# Reading a minibinder interface on chorismate mutase

An arginine projects from a helix of this chorismate mutase, from the Terrabacteria group, placing a positive charge beside strands rich in hydrophobic side chains. This is the site addressed by a 66-residue minibinder. Every structure and effect described here comes from computation, and none has been confirmed by experiment.

Target sequence: METVKAFRGATTVDANTREAILAATRELLTEMIARNKIDPRRVISVFFTATPDLNAAFPAEAARQLGYNDWALLDSVEMAVPGSLPRCIRVLIHAYHGGPGQEVQHVYLREAKTLRPDRVAARD

Starting binder: GIEVNLDDFEHPVARAVMRTFQELMQGVEKGRVQYDPPDYASEEEFEQKMYEAFLELAEALAEQNR

The predicted pose of the binder on its target:
């Protein structure tokens, strides 16, 4: 029983350069796909945001570099909220996914680990 | 561009998804959204790709929330 699910991910980028943006985005996409066993042929959409301090490349180009040329890709800027995490790329994937017991794993890498919303794991 | 009549979408989830598509394309018209030139040769190609993705999502989510 396969249903459409949403997969969230985020990472940070060491510098506002094309190479750094694309490498960080490829890393994030690769982890999201691997941890969730996403079939790239079952992806409906992939949306990217970047904080305004990252403007040297479109993060979606990383998907094309990984060979995902048929995805519906969208890039956008993240609101410039003071105090928010800088140099941050976020990804939202919608894809058919499933089978009993397959849970969505949201992926937070590098400095974006501070964005993890997992309050259940904080039991002590 | 592509005309969307929200009244054609009875399920509230599908209507909300297709409303989002409309707002995205308004963002392109107003210069708030830009398509990535390597992936899309024209605004029309971008609009068509987004329409197909949003429509598929709308219909799938409506079905799984019946």

In the starting model, the binder's second helix lies across the target's Val4, Ile44, Phe47, Ala72, Leu74, His94 and Tyr96. A binder loop reaches the target's Phe58 and that arginine, Arg64. Each trial makes one substitution in the working design, meaning the best binder so far.

## 1. Trial A53K

Upon A53K, the complex with the target is predicted to form far less readily. Ala53, in the binder's second helix, rests against the target's Ile44. With lysine there, the binder has no reliable modelled placement, so new contacts cannot be read. A long, charged side chain probably fits poorly where a methyl group meets a hydrophobic surface. Ala53 stays.

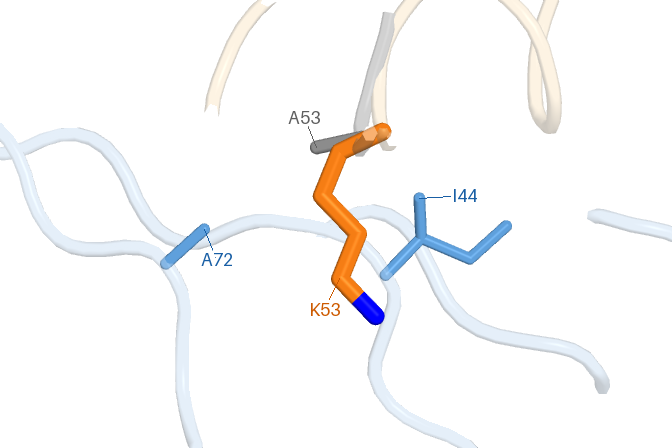
A53K beside the target's Ile44 and Ala72, with the old side chain in gray, the new one in orange and target residues in blue. Here and below, any dashes link polar atoms that lie close in one sampled model; the description keeps to bonds found in a majority of the models.

## 2. Trial E45A

The predicted effect of E45A on affinity is strongly beneficial. Position 45 is in the binder's second helix, and neither glutamate nor alanine makes a lasting target contact there.

The changes appear in the binder's loop. The backbone of Arg32 gains hydrogen bonds to the target's Ser76 and to the backbone of Val77, while Val33 settles against the target's Leu74. The binder's Asp36 is also no longer close to the like charge of the target's Asp75. Alanine favors helices, and removing an acid may ease the approach to acidic target residues, but the contacts do not show how the effect reaches the loop. E45A enters the working design.

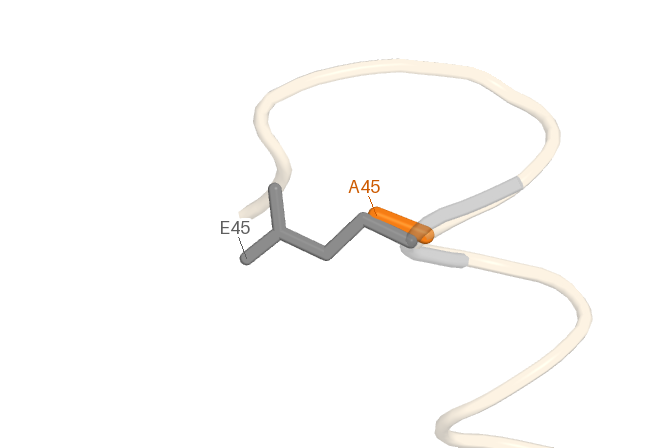
E45A, with no target residue near enough to be drawn.

## 3. Trial R32E

Compared with the working design, R32E is predicted to reduce affinity. The backbone bonds from this binder loop position to the target's Ser76 and Val77 disappear, and Glu32 finds no stable contact. Its neighbors let go as well: Val33 leaves the target's Leu74, and Gln34 loses its contact with Phe58 and its backbone pairing with Asp75. The binder's Asp36 again sits near Asp75.

A plausible reading is that an added negative charge is unwelcome near this acidic stretch of target strand. Arg32 is retained.

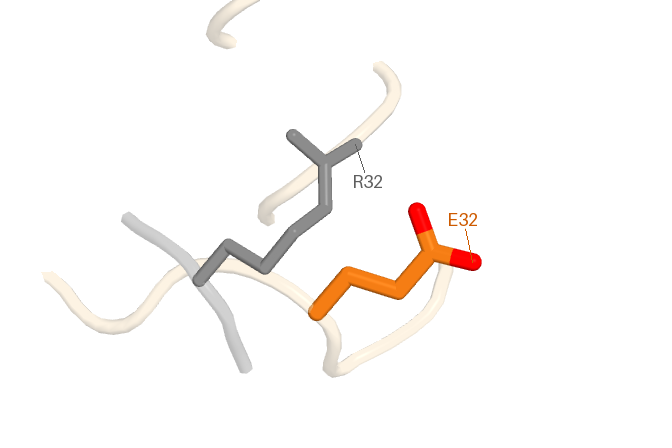
R32E, with the old binder laid onto the new pose and no target residue close enough to draw.

## 4. Trial L57Q

With L57Q, the modelled complex forms much less readily. Leu57, in the binder's second helix, nestles against the target's Ile44 and His94, whereas the glutamine variant cannot be positioned with confidence. Glutamine is similar in size, but its amide needs hydrogen-bond partners that this patch probably cannot supply. The working design keeps leucine.

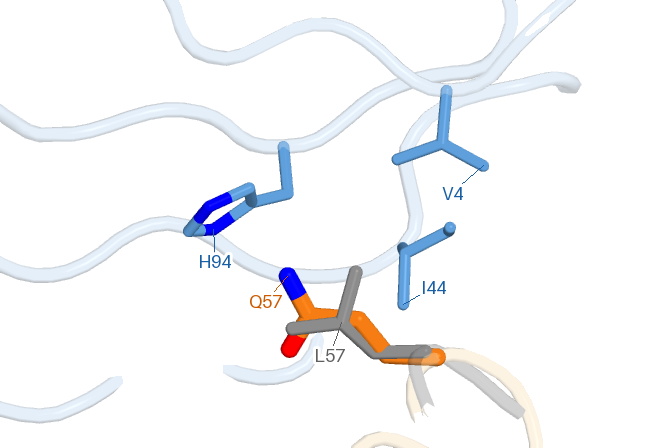
L57Q with the target's Val4, Ile44 and His94, the variant laid onto the earlier design's pose.

## 5. Trial L57F

The expected effect of L57F on affinity is strongly detrimental. Again, leucine's contacts with the target's Ile44 and His94 give way to an uncertain binding arrangement. Phenylalanine is hydrophobic, but its ring is larger and more rigid. Together with the glutamine result, this suggests that the position needs both nonpolar character and a particular shape. Leu57 remains.

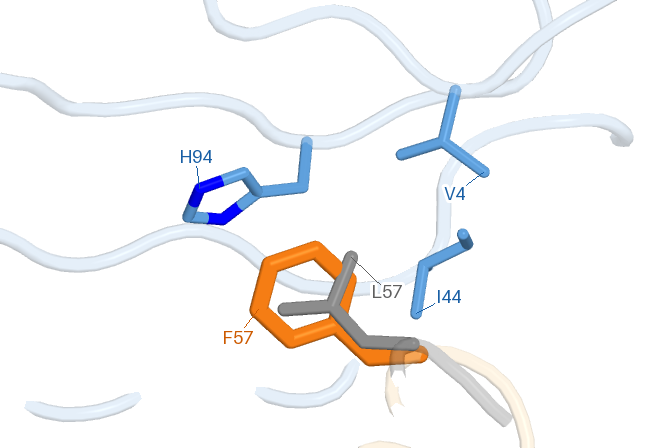
L57F among the target's Val4, Ile44 and His94.

## 6. Trial R32A

R32A is predicted to leave affinity about where it is in the working design. Alanine keeps the binder loop's backbone hydrogen bond to the target's Ser76, although the pairing with Val77 is lost. Since arginine contributes these bonds through its backbone, its long, positive side chain appears dispensable. The penalty for glutamate therefore more likely comes from adding an acid than from removing a base. With no gain, the substitution is not carried forward.

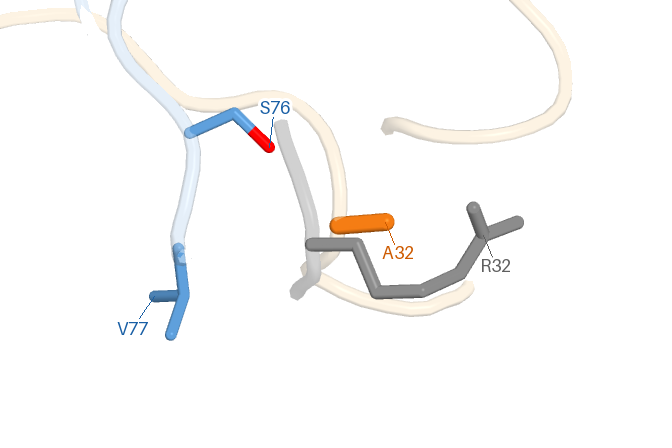
R32A next to the target's Ser76 and Val77.

## 7. Trial P38E

Upon P38E, the complex is predicted to form less readily. Pro38, in the binder's loop, leans against the target's Arg64. Glutamate keeps that contact but makes no salt bridge, despite the opposite charges. The contacts alone do not explain the decline, though another acid may be unfavorable between the binder's Asp36 and Asp39 and near the target's Glu61. Pro38 is kept.

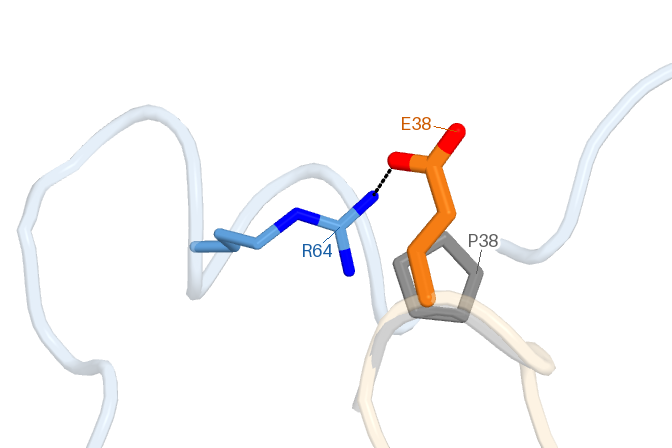
P38E alongside the target's Arg64.

## 8. Trial P38F

For P38F, essentially no effect on affinity is expected. In place of proline's contact with the target's Arg64, phenylalanine lies against Glu61 and hydrogen-bonds to Arg64 through its backbone. Elsewhere, the binder's Arg32 loses its pairing with the target's Val77.

These gains and losses may cancel. The position evidently tolerates a large neutral residue, which points toward charge, more than the loss of proline, as the difficulty with glutamate. The working design is unchanged.

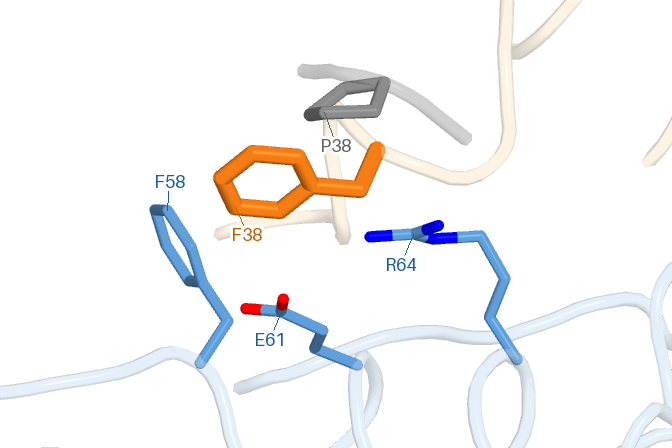
P38F with the target's Phe58, Glu61 and Arg64.

## 9. Trial F54N

Relative to the working design, F54N is predicted to weaken binding. Phe54, in the binder's second helix, meets the target's Phe47, ring against ring. The shorter, polar asparagine holds no consistent contact, and the binder's Glu56 also comes away from the target's Ile44. Losing the aromatic surface probably loosens the seating of the helix. Phe54 stays.

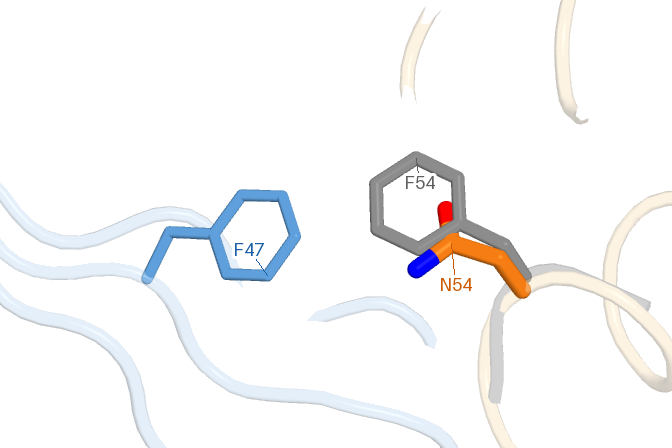
F54N near the target's Phe47.

## 10. Trial A60G

After A60G, the modelled complex forms far less readily. The binder's Ala60 sets its methyl group against the target's Tyr96, while glycine only grazes Tyr96 and Val4. The distant binder loop changes too: Arg32 loses its bonds to the target's Ser76 and Val77, and Gln34 leaves Phe58.

Glycine removes a snug contact and tends to destabilize helices, and either could disturb the second helix enough to shift the whole binder. Alanine is retained.

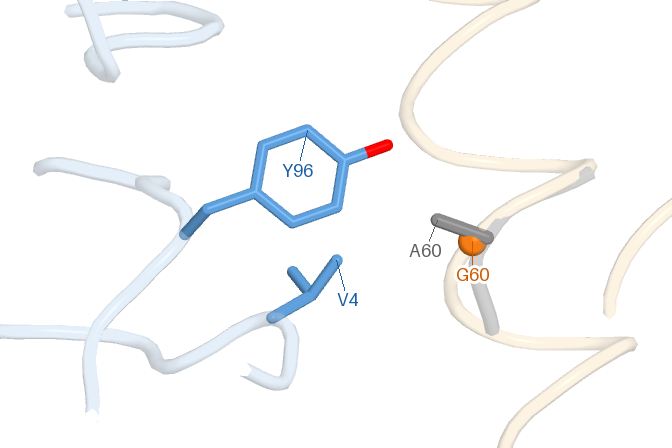
A60G beside the target's Val4 and Tyr96.

## 11. Trial L24A

The computed effect of L24A on affinity is beneficial. Leu24, in the binder's first helix, contacts the target's Leu74 in the starting model, but in the working design it merely brushes Phe47. Alanine makes no persistent target contact at all.

No new interaction accounts for the gain. One possibility is that trimming a marginal side chain gives its neighbors room to settle. L24A joins E45A in the working design.

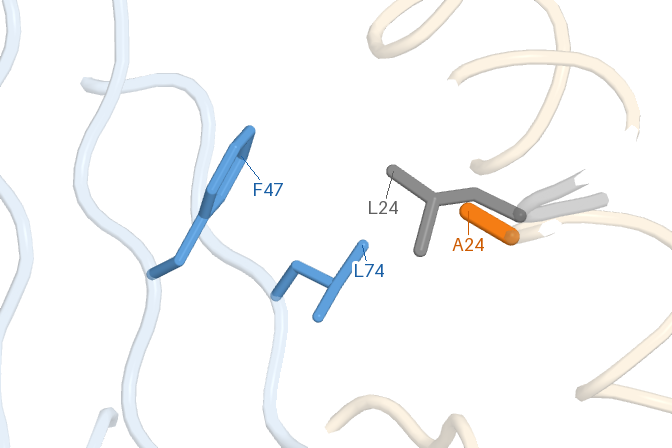
L24A with the target's Phe47 and Leu74.

## 12. Trial D39N

D39N is predicted to lower affinity compared with the working design. Asp39, in the binder's loop, forms a salt bridge with the target's Arg64. Asparagine still touches the arginine but cannot make the ionic pair. Because the two side chains are nearly identical in shape, the lost charge is the likely cause. Asp39 remains.

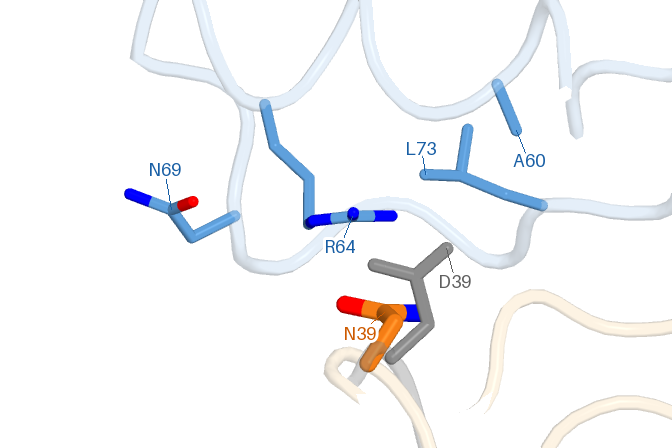
D39N among the target's Ala60, Arg64, Asn69 and Leu73.

## 13. Trial Y40W

Upon Y40W, the complex is expected to form much less readily. Tyr40, in the binder's loop, hydrogen-bonds to the backbone of the target's Leu73, whereas tryptophan finds no lasting contact.

The surrounding interface rearranges. The binder's Asp36 gains a backbone hydrogen bond to the target's Arg64, and Met50 trades the target's Leu73 for Phe47, while Arg32 loses its bonds to Ser76 and Val77. Tyrosine's hydroxyl probably acts as a precisely placed anchor that the bulkier indole cannot reproduce. Tyr40 is kept.

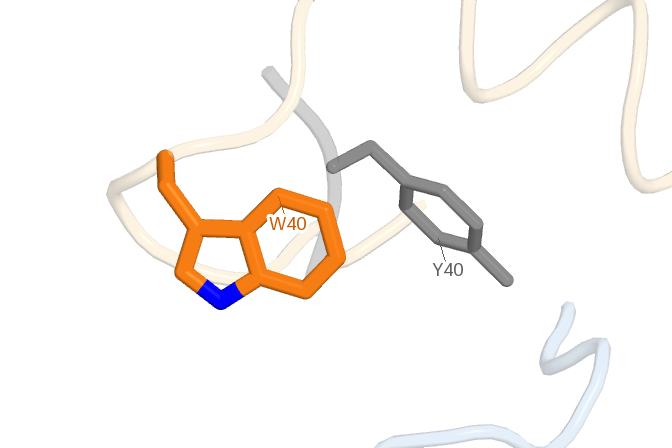
Y40W, with the old binder laid onto the new pose and no target residue within drawing range.

## 14. Trial D39E

The predicted effect of D39E on affinity is strongly detrimental. Glutamate preserves the binder's salt bridge with the target's Arg64 and also lies against that residue, so the contacts do not explain the drop. Its extra methylene may strain the loop or be hard to accommodate. Taken with the asparagine result, this suggests that both charge and length matter here. The working design keeps Asp39.

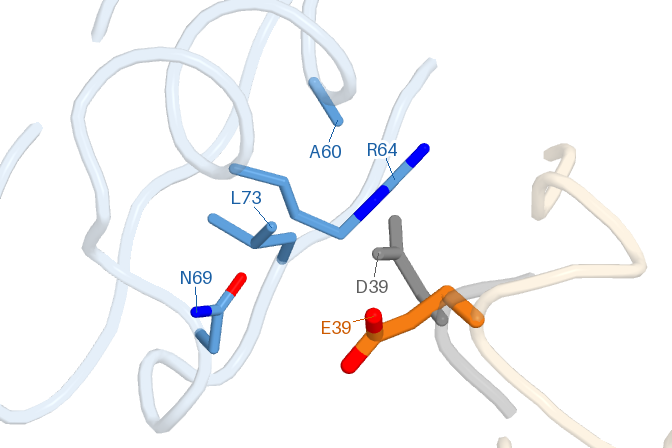
D39E among the target's Ala60, Arg64, Asn69 and Leu73.

## 15. Trial F46Y

Against the working design, F46Y is predicted to reduce affinity sharply. Phe46, in the binder's second helix, rests on the target's Leu74. Tyrosine exchanges that contact for a hydrogen bond to the backbone of Leu73. Meanwhile, the binder's Met50 leaves Leu73, and Arg32 loses its bonds to the target's Ser76 and Val77.

Satisfying the added hydroxyl may pull the ring out of its hydrophobic seat. A new hydrogen bond need not repay the packing it displaces. Phe46 stays.

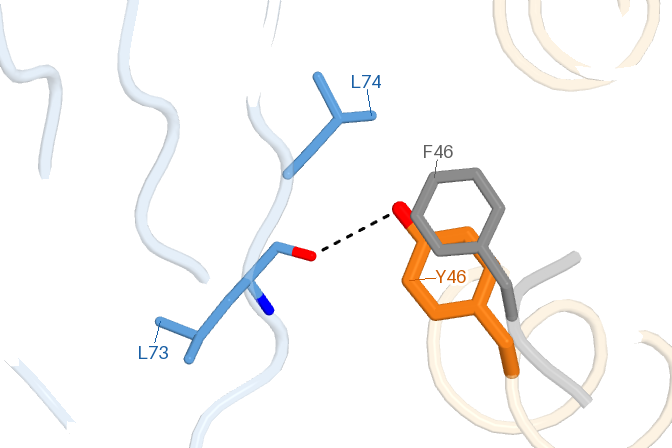
F46Y next to the target's Leu73 and Leu74.

## 16. Trial E56D

With E56D, the modelled complex forms less readily. Glu56, in the binder's second helix, lies along the target's Ile44 and Tyr96 and hydrogen-bonds to the tyrosine. Aspartate keeps only the Ile44 contact. The charge is the same, so the shorter reach is the likely problem, perhaps compounded by aspartate's weaker preference for helices. Glu56 is retained.

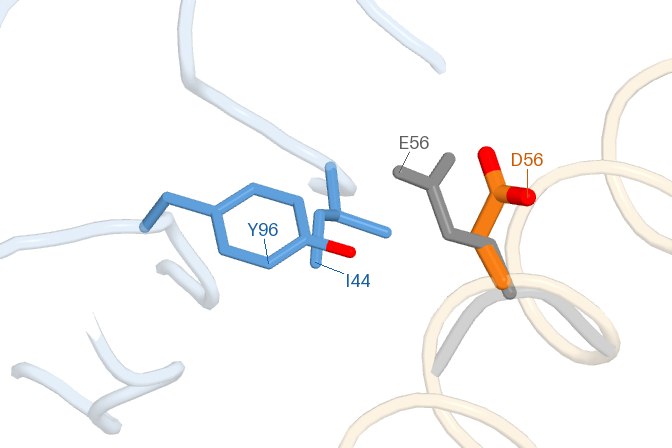
E56D beside the target's Ile44 and Tyr96.

## 17. Trial D36N

The expected effect of D36N on affinity is beneficial. In the working design, the binder's Asp36 sits against the target's Phe58 and forms a salt bridge with Arg64, but it also lies close to the negative Glu61. Asparagine keeps the Phe58 contact and sheds both the attraction and the repulsion.

Relief from Glu61 seems to outweigh the lost salt bridge, perhaps because the binder's Asp39 still pairs with Arg64. The same chemical change can thus have opposite predicted effects a few residues apart. D36N is carried forward.

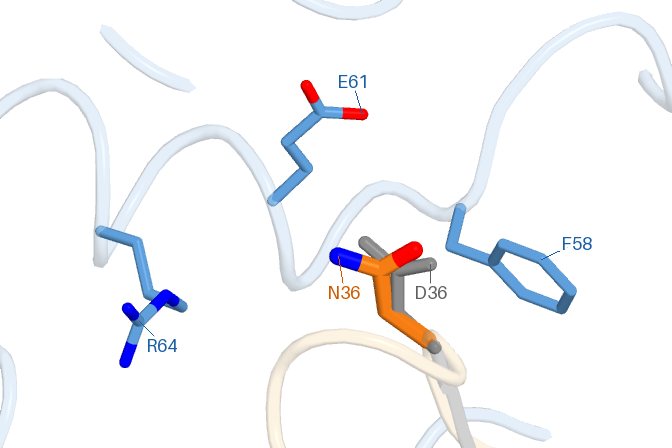
D36N with the target's Phe58, Glu61 and Arg64.

## The resulting design

The best design overall combines E45A, L24A and D36N. It is predicted to bind far better than the starting binder, and its interface is modelled with confidence.

Final binder: GIEVNLDDFEHPVARAVMRTFQEAMQGVEKGRVQYNPPDYASEEAFEQKMYEAFLELAEALAEQNR

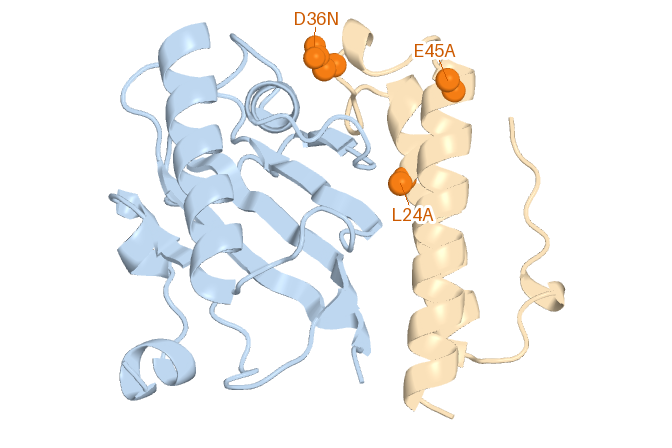
The whole final complex, with the target in pale blue, the binder in pale orange and the side chains that differ from the start as orange spheres.

## What this target wants from a binder

The predictions favor a closely fitted, largely hydrophobic helix across the target's strands. On the binder, that means Phe46 against the target's Leu74, Phe54 against Phe47, Leu57 against Ile44 and His94, and small alanines at positions 53 and 60. The binder's Met50, Leu61 and Gln64 extend this surface, though no trial tests them.

The favored polar contacts have specific geometry. The binder's Asp39 offers a short acid to the target's Arg64, Tyr40 bonds to the backbone of Leu73, and Glu56 has the length to reach Tyr96. Binder residues 32 to 34 follow the target's Asp75 to Val77 largely through backbone bonds, with arginine or alanine acceptable at position 32.

The models argue against acids at binder positions 32, 36 and 38, in the loop that passes the target's Asp75 and Glu61. They also disfavor lysine at 53, glycine at 60, and even conservative replacements at 39, 40, 46, 56 and 57. The predicted gains come instead from removing a charge or trimming a peripheral side chain, with asparagine at 36 and alanine at 24 and 45, while the well-fitted side chains stay in place.